# Varying a minibinder against an archaeal glycine cleavage H protein

A phenylalanine on a β-strand, surrounded by acidic side chains, marked the binding site on the target, a probable glycine cleavage system H protein from Archaea. A 93-residue minibinder faced it with its fourth and fifth helices. Every structure and binding outcome here came from computation rather than experiment.

Target sequence: MVEIEGHNLPEELYYTKDHTWARIEDNGTVTVGLDAYGAKAAGNIEFIDLPLDDDEFEAGEAFGSLESAKWVGGLLMPVSGTVIEVNENIEDDLDLLKSDPYGEGWLIKLKPNNLKDDLKSLVHGLDVSPWLKKEIENRKKK

Starting binder: MFRSIEDYKRVLREKGGFSEEAIEEVFSRMSEEVKRLILEYLEKMKNDEKIAIILFFRLQREQKKAKGNLTLEELRRALERFYRRFEKREARR

The two are predicted to dock like this:
Amino acid sequence: MVEIEGHNLPEELYYTKDHTWARIEDNGTVTVGLDAYGAKAAGNIEFIDLPLDDDEFEAGEAFGSLESAKWVGGLLMPVSGTVIEVNENIEDDLDLLKSDPYGEGWLIKLKPNNLKDDLKSLVHGLDVSPWLKKEIENRKKK
Amino acid sequence: MFRSIEDYKRVLREKGGFSEEAIEEVFSRMSEEVKRLILEYLEKMKNDEKIAIILFFRLQREQKKAKGNLTLEELRRALERFYRRFEKREARR
Repeated sequence: MVEIEGHNLPEELYYTKDHTWARIEDNGTVTVGLDAYGAKAAGNIEFIDLPLDDDEFEAGEAFGSLESAKWVGGLLMPVSGTVIEVNENIEDDLDLLKSDPYGEGWLIKLKPNNLKDDLKSLVHGLDVSPWLKKEIENRKKK
Repeated sequence: MFRSIEDYKRVLREKGGFSEEAIEEVFSRMSEEVKRLILEYLEKMKNDEKIAIILFFRLQREQKKAKGNLTLEELRRALERFYRRFEKREARR
């Protein structure tokens, strides 16, 4: 079988259905990015619009947007919070989104304000693999 | 080409997939001067329809952040920041 979207999605992260990821850091802050599947599915990414420090968002709200040859769309907050850092390197090197999506390819860091409840809606742990498998199968069906 | 806000709204509906309600939520609270400034920046960004859709996501956020209606100064700052990012995209092409 030819694997169309062979990607590693680390099970320790939390995922939205729109393929943003959240990592809860030891100090209680949250790092957010675009997961490897979402980055590959977007194709050649040409533009990204990211927020500023101190911007506030609700879970599910678009904190940014991106444009590729194939589509344009919002980047959705996995959890509610206040932006404390934006990755300055991303606008200068969009390839990081694909080459290191969980490392240097991060997008924002935030201070969460409703973390426990917000995490309940996200895909995590043992649920990640079956969720991704089903998504890949659904894309094949058209 | 965006000759009017109505042209922009049409692109947002037809190509951006935004509902009429989402579009009016943003534009109904804007003065004519604010609308003209948006059109001016769209032209500076070559009337690129995908960029215009990205800008609308930004406008939604800026309107939500504002207490009351966006002032012309608030909008100009947001558009200039967005335009600088557009310039970086053009430099990469």

Each round mutated the incumbent, the best binder so far, and was compared with it.

## Round 1: K50R, F57V, R58Y

On binder helix 4, Lys50 paired with target Glu67, Phe57 lay against target Ala62, Ser65, Gly73 and Gly74, and Arg58 paired with target Asp49. Predicted affinity was lower after these mutations. Arg50 kept its salt bridge, but Tyr58 could not, and Val57 lost steady contact, probably being too short.

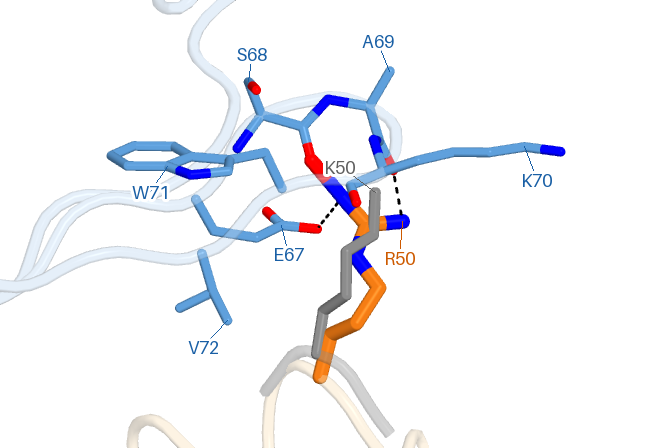
K50R near target Glu67 and Ala69, with the old side chain gray, the new one orange and target residues blue. In every panel, a dashed line is a polar contact in that particular model; the text goes by what most predictions agree on, which may be fewer bonds.

## Round 2: I53M, R58K, F82M

Binder Ile53 touched target Val72, Arg58 bridged to target Asp49, and Phe82, on helix 5, covered target Phe47 and Asp49. The modelled interaction was about as strong, so the incumbent stayed. Lys58 preserved the bridge and Met82 still met target Phe47, perhaps enough to tolerate Met53 losing contact.

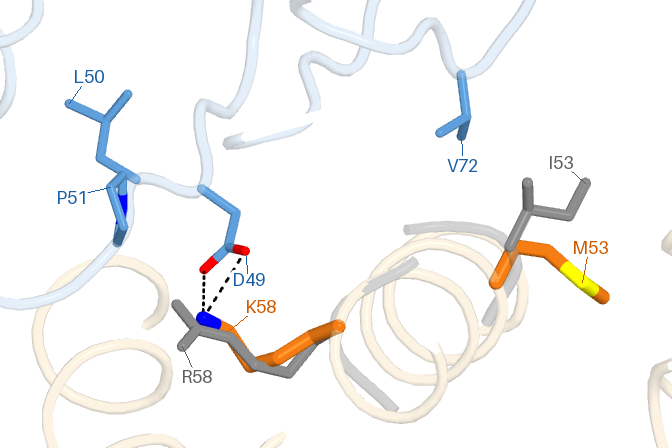
R58K and I53M with target Asp49 and Val72.

## Round 3: F82Y, R92N

Binder Phe82 rested on target Phe47 and Asp49, while Arg92 hydrogen-bonded to the backbone of target Glu46 and Glu91. Predicted affinity was far lower. The variant could not be placed reliably, leaving no contacts to explain why.

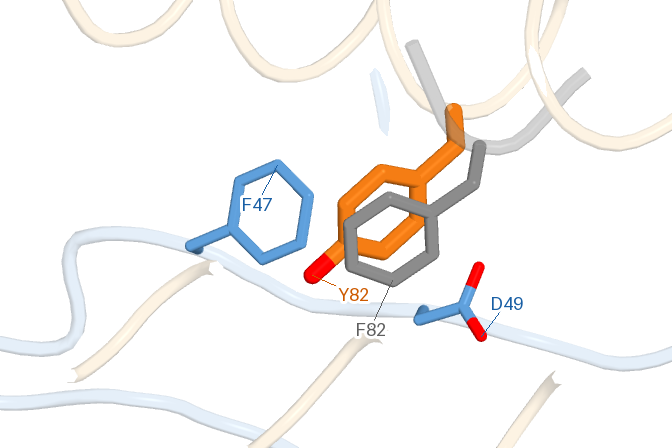
F82Y beside target Phe47 and Asp49.

## Round 4: K50D, R81V, R89K

Binder Lys50 and Arg89 both paired with target Glu67, Arg89 also reached target Glu46, and Arg81 leaned on target Leu52. The modelled interaction got weaker. Val81 lost contact, Lys89 bridged only to Glu46, and Asp50 brought a like charge near Glu67, suggesting that repulsion contributed.

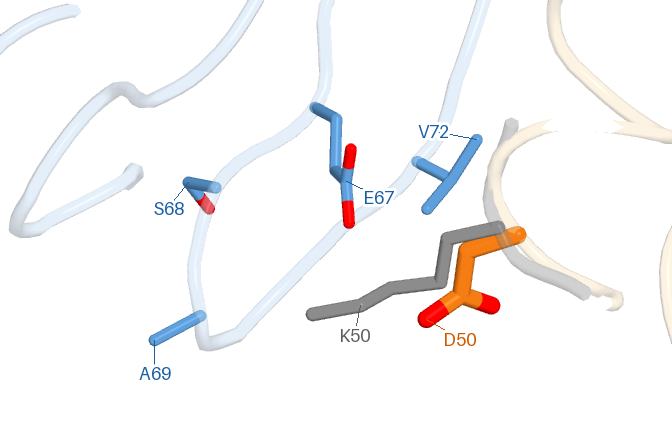
K50D near target Glu67 and Val72.

## Round 5: I54K, R61M, F82R

Binder Ile54 and Phe82 flanked target Phe47, while Arg61 met target Asp49 and the target's own Phe57. This combination gave much lower predicted affinity. No dependable pose emerged, though crowding charges around an aromatic ring may have been costly.

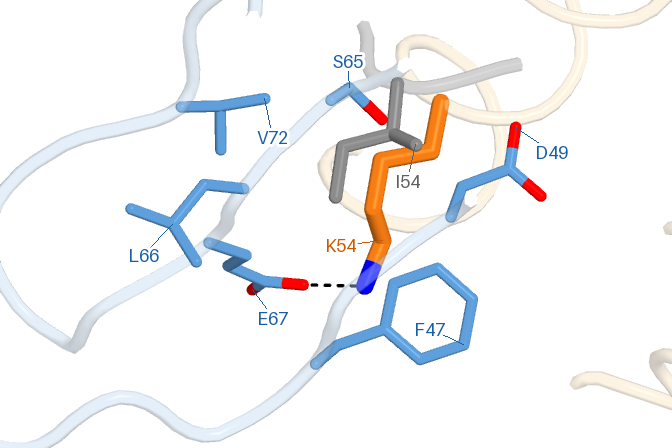
I54K among target Phe47, Ser65 and Val72.

## Round 6: I54L

Binder Ile54 sat among target Phe47, Ser65, Glu67 and Val72. With leucine, the modelled interaction got far stronger, and this variant became the incumbent. Leu54 kept those partners and added target Leu66, although binder Lys50 lost its polar contacts. Moving the side chain's branch outward may have improved the fit, and leucine also generally suits helices better.

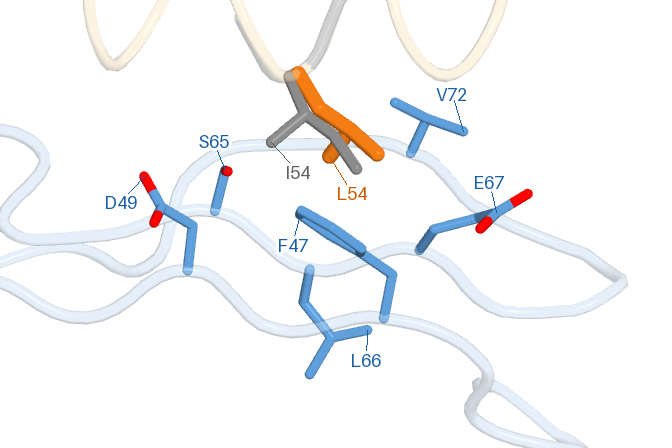
I54L among target Phe47, Leu66 and Val72.

## Round 7: F57Y, R61V

Binder Phe57 covered the patch around target Gly73 and Gly74, and Arg61 now paired with target Asp55 while touching target Phe57. Predicted affinity was higher, and both mutations were carried forward. Tyr57 kept the ring's packing and hydrogen-bonded to the Gly74 backbone, while Val61 retained only the contact with target Phe57. The new bond plausibly helped, but neither mutation was tried alone.

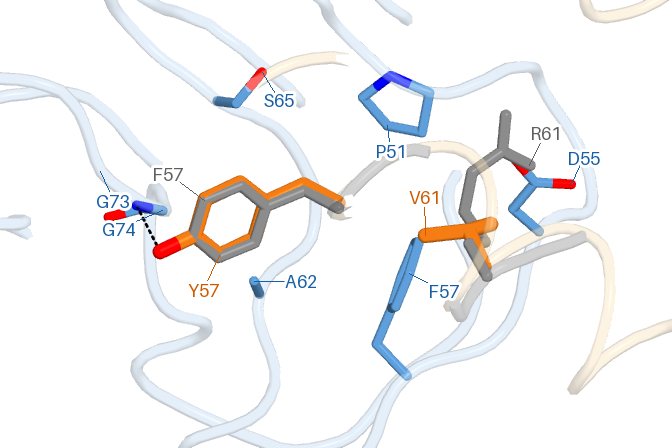
F57Y and R61V with target Asp55, Phe57 and Gly74.

## Round 8: K64A, R81M, R89E

Binder Lys64 and Arg89 formed salt bridges with target Glu61 and Glu67 respectively, and Arg81 bonded to the backbone of target Leu50 and Pro51. The modelled interaction became much weaker. All those polar links vanished, and Glu89 added negative charge where the acidic surface probably disfavored it.

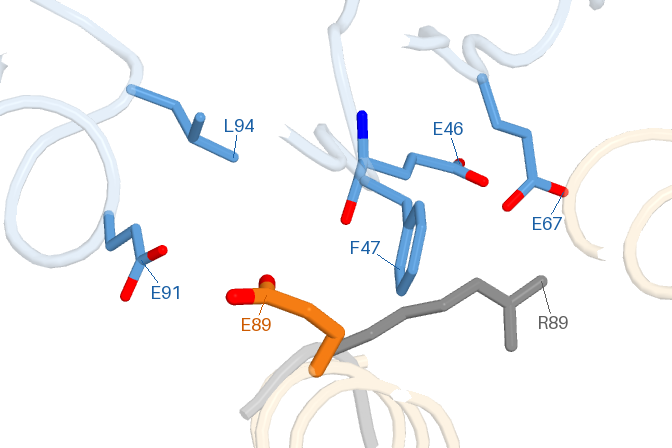
R89E near target Glu46, Phe47 and Glu67.

## Round 9: Y57S

Binder Tyr57 spanned target Ala62, Ser65, Gly73 and Gly74. Serine alone made predicted affinity far lower. It held no lasting contact, suggesting that this patch of small residues needed a large side chain to reach and cover it.

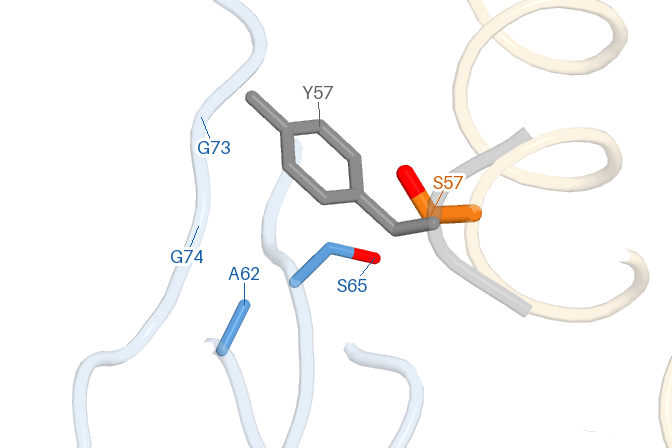
Y57S opposite target Ala62, Ser65, Gly73 and Gly74.

## Round 10: I51M, R58W, F82R

Binder Ile51 grazed target Phe47, Arg58 paired with target Asp49, and Phe82 lay against both. A weaker modelled interaction followed. Met51 reached Phe47 and Trp58 only brushed Asp49, while Arg82 traded its packing for a bridge to Asp49. Binder Leu54 also lost contacts, so disturbed packing may have outweighed the new charge pair.

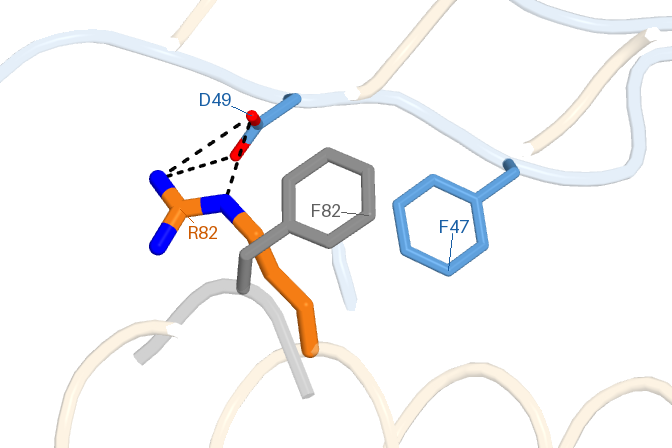
F82R beside target Phe47 and Asp49.

## Round 11: R58A

Binder Arg58 bridged to target Asp49 and bonded to the backbone of target Leu50. Predicted affinity hardly changed, and the incumbent was retained. Ala58 scarcely reached Asp49, but binder Lys65 and Arg89 gained contacts. The bridge was apparently dispensable, perhaps because binder Arg85 also paired with Asp49.

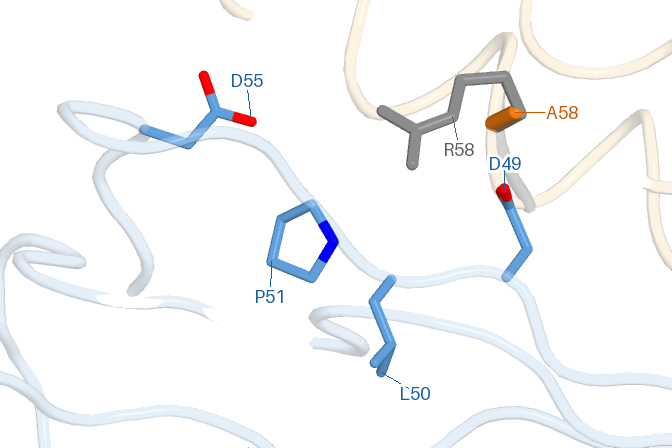
R58A near target Asp49 and Leu50.

## Round 12: I51R, R85A

Binder Ile51 skimmed target Phe47, whereas Arg85 lay across that ring and bridged to target Asp49 and Glu91. The modelled interaction got far weaker. Arg51 made only marginal contact with target Glu67, and Ala85 retained just Phe47. Neighboring polar links from helix 5 also disappeared, so alanine may have left that helix poorly seated.

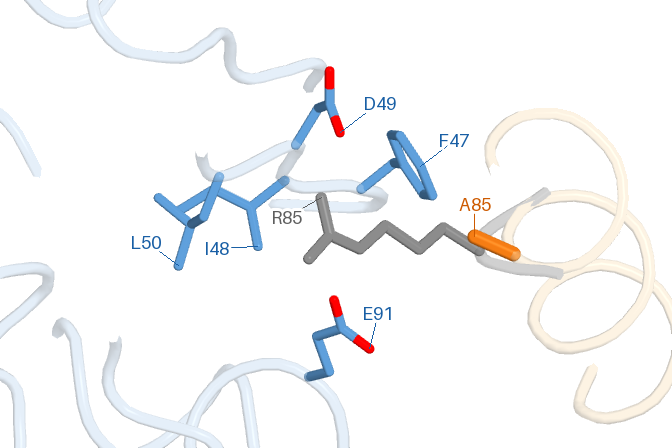
R85A with target Phe47, Asp49 and Glu91.

## Round 13: F82Y, R85W

Binder Phe82 and Arg85 both pressed on target Phe47 and Asp49, with Arg85 extending to target Glu91. Predicted affinity came out much lower. Tyr82 hydrogen-bonded to Asp49, but Trp85 lay against target Phe47 and Glu67, and binder Lys88 lost its salt bridges. The added bulk may have displaced helix 5.

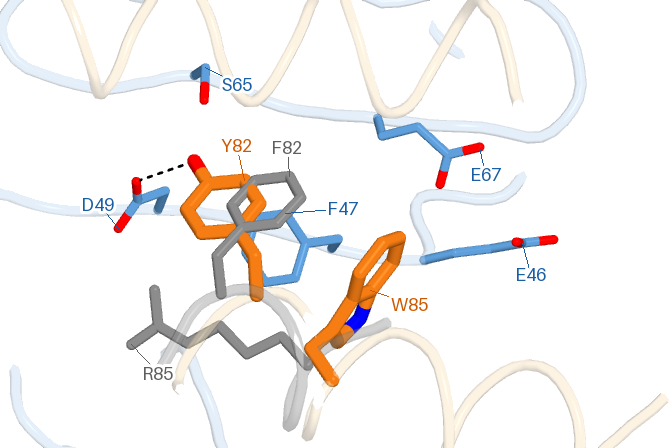
R85W and F82Y near target Phe47, Asp49 and Glu67, with the old binder overlaid on the new pose.

## Round 14: L54S, R85I

Binder Leu54 touched target Phe47, Val72 and Ser65 through Glu67, while Arg85 bridged to target Asp49 and Glu91. Predicted affinity stayed about level, and the incumbent remained. Ser54 touched Phe47 and hydrogen-bonded to Ser65, and Ile85 contacted Phe47, Asp49 and Glu91. Aliphatic packing seemingly could stand in for arginine's charge in this pairing.

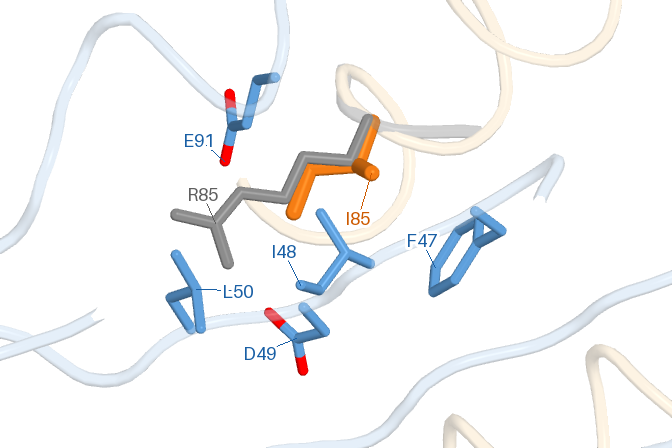
R85I against target Phe47, Asp49 and Glu91.

## Round 15: K50N, K64N, R85W

Binder Lys50 touched target Glu67 and Val72, Lys64 paired with target Glu61, and Arg85 with target Asp49 and Glu91. The modelled interaction was much weaker. Asn50 kept only Val72, Asn64 hardly reached Glu61, and Trp85 packed without salt bridges. Shedding so much positive charge was a plausible cause, as was tryptophan's bulk.

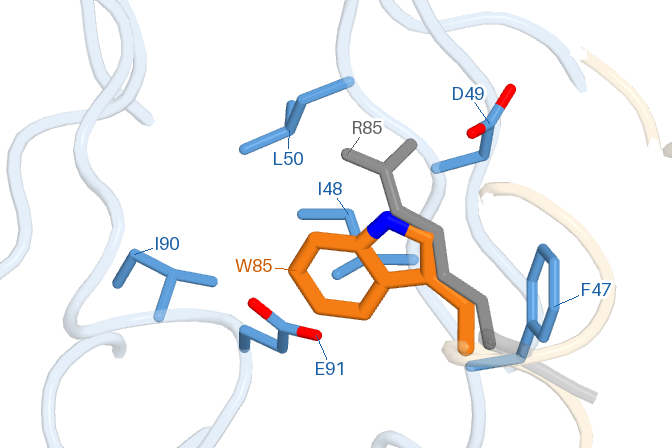
R85W near target Phe47, Ile48, Asp49 and Glu91.

## Round 16: R85K, R89Y

Both binder arginines touched target Phe47, with Arg85 bridging to target Asp49 and Glu91, and Arg89 to target Glu67. Replacing them gave lower predicted affinity. Lys85 kept its bridges but packed less broadly, while Tyr89 gave up Glu67 for target Leu94 and the Glu91 backbone. Binder Lys88 and Arg92 also lost contacts, which may have contributed.

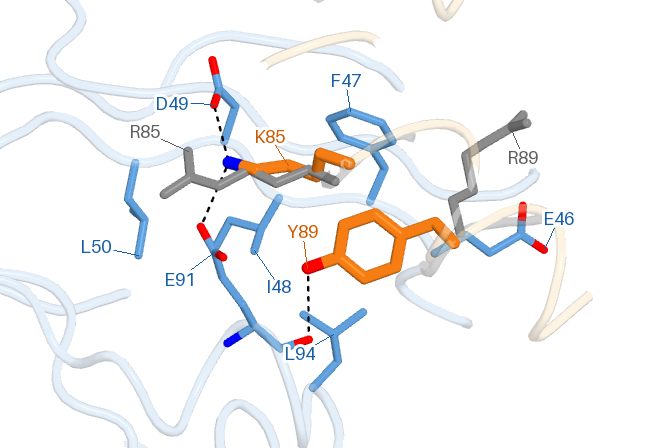
R85K and R89Y with target Phe47, Glu91 and Leu94.

## Round 17: L54A, R85L, F86Y

Binder Leu54 and Arg85 packed against target Phe47 and nearby residues, while Phe86 merely grazed the ring. The modelled interaction got stronger, making this the incumbent. Ala54 kept only Phe47, Leu85 covered target Phe47, Asp49 and Glu91, and Tyr86 remained peripheral. Binder Lys50 regained its bridge to target Glu67. As in round 14, a small residue at 54 may have complemented an aliphatic one at 85, though no mutation was isolated.

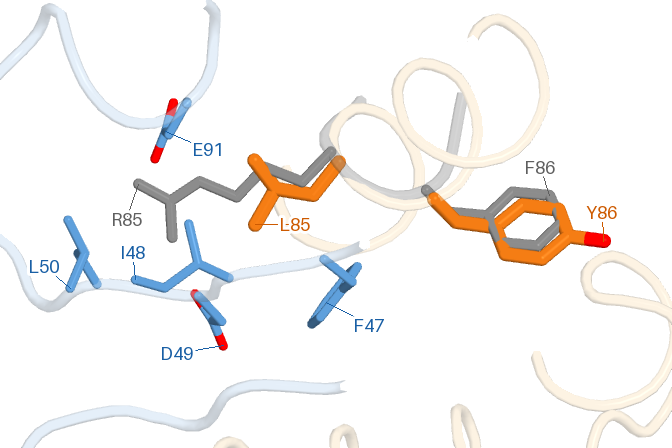
R85L and F86Y near target Phe47, Asp49 and Glu91.

## What the predictions favor

The best design came from round 17 and carried I54A, F57Y, R61V, R85L and F86Y relative to the start. Its predicted affinity was far higher, and its interface was modelled with confidence.

Final binder: MFRSIEDYKRVLREKGGFSEEAIEEVFSRMSEEVKRLILEYLEKMKNDEKIAIALFYRLQVEQKKAKGNLTLEELRRALERFYRLYEKREARR

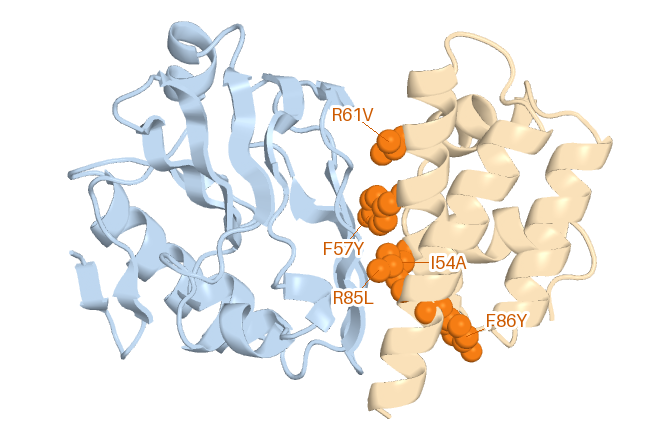
The final complex, with the target pale blue, the binder pale orange and side chains that differ from the start as orange spheres.

The predictions favor an aromatic ring at binder position 57 over target Gly73 and Gly74, with tyrosine adding a backbone hydrogen bond. Around target Phe47, they favor nonpolar binder residues: phenylalanine at 82, and alanine at 54 together with leucine at 85. With arginine at 85, leucine at 54 ranked well above isoleucine.

At the acidic rim, they favor keeping basic residues at binder positions 50, 64, 81, 89 and 92, although these were only changed in combinations, and Arg58 was expendable. The clearest thing to avoid is a small side chain at binder position 57. Combined mutations also argue against acids at 50 or 89, lysine at 54, tyrosine or arginine at 82, and alanine or tryptophan at 85.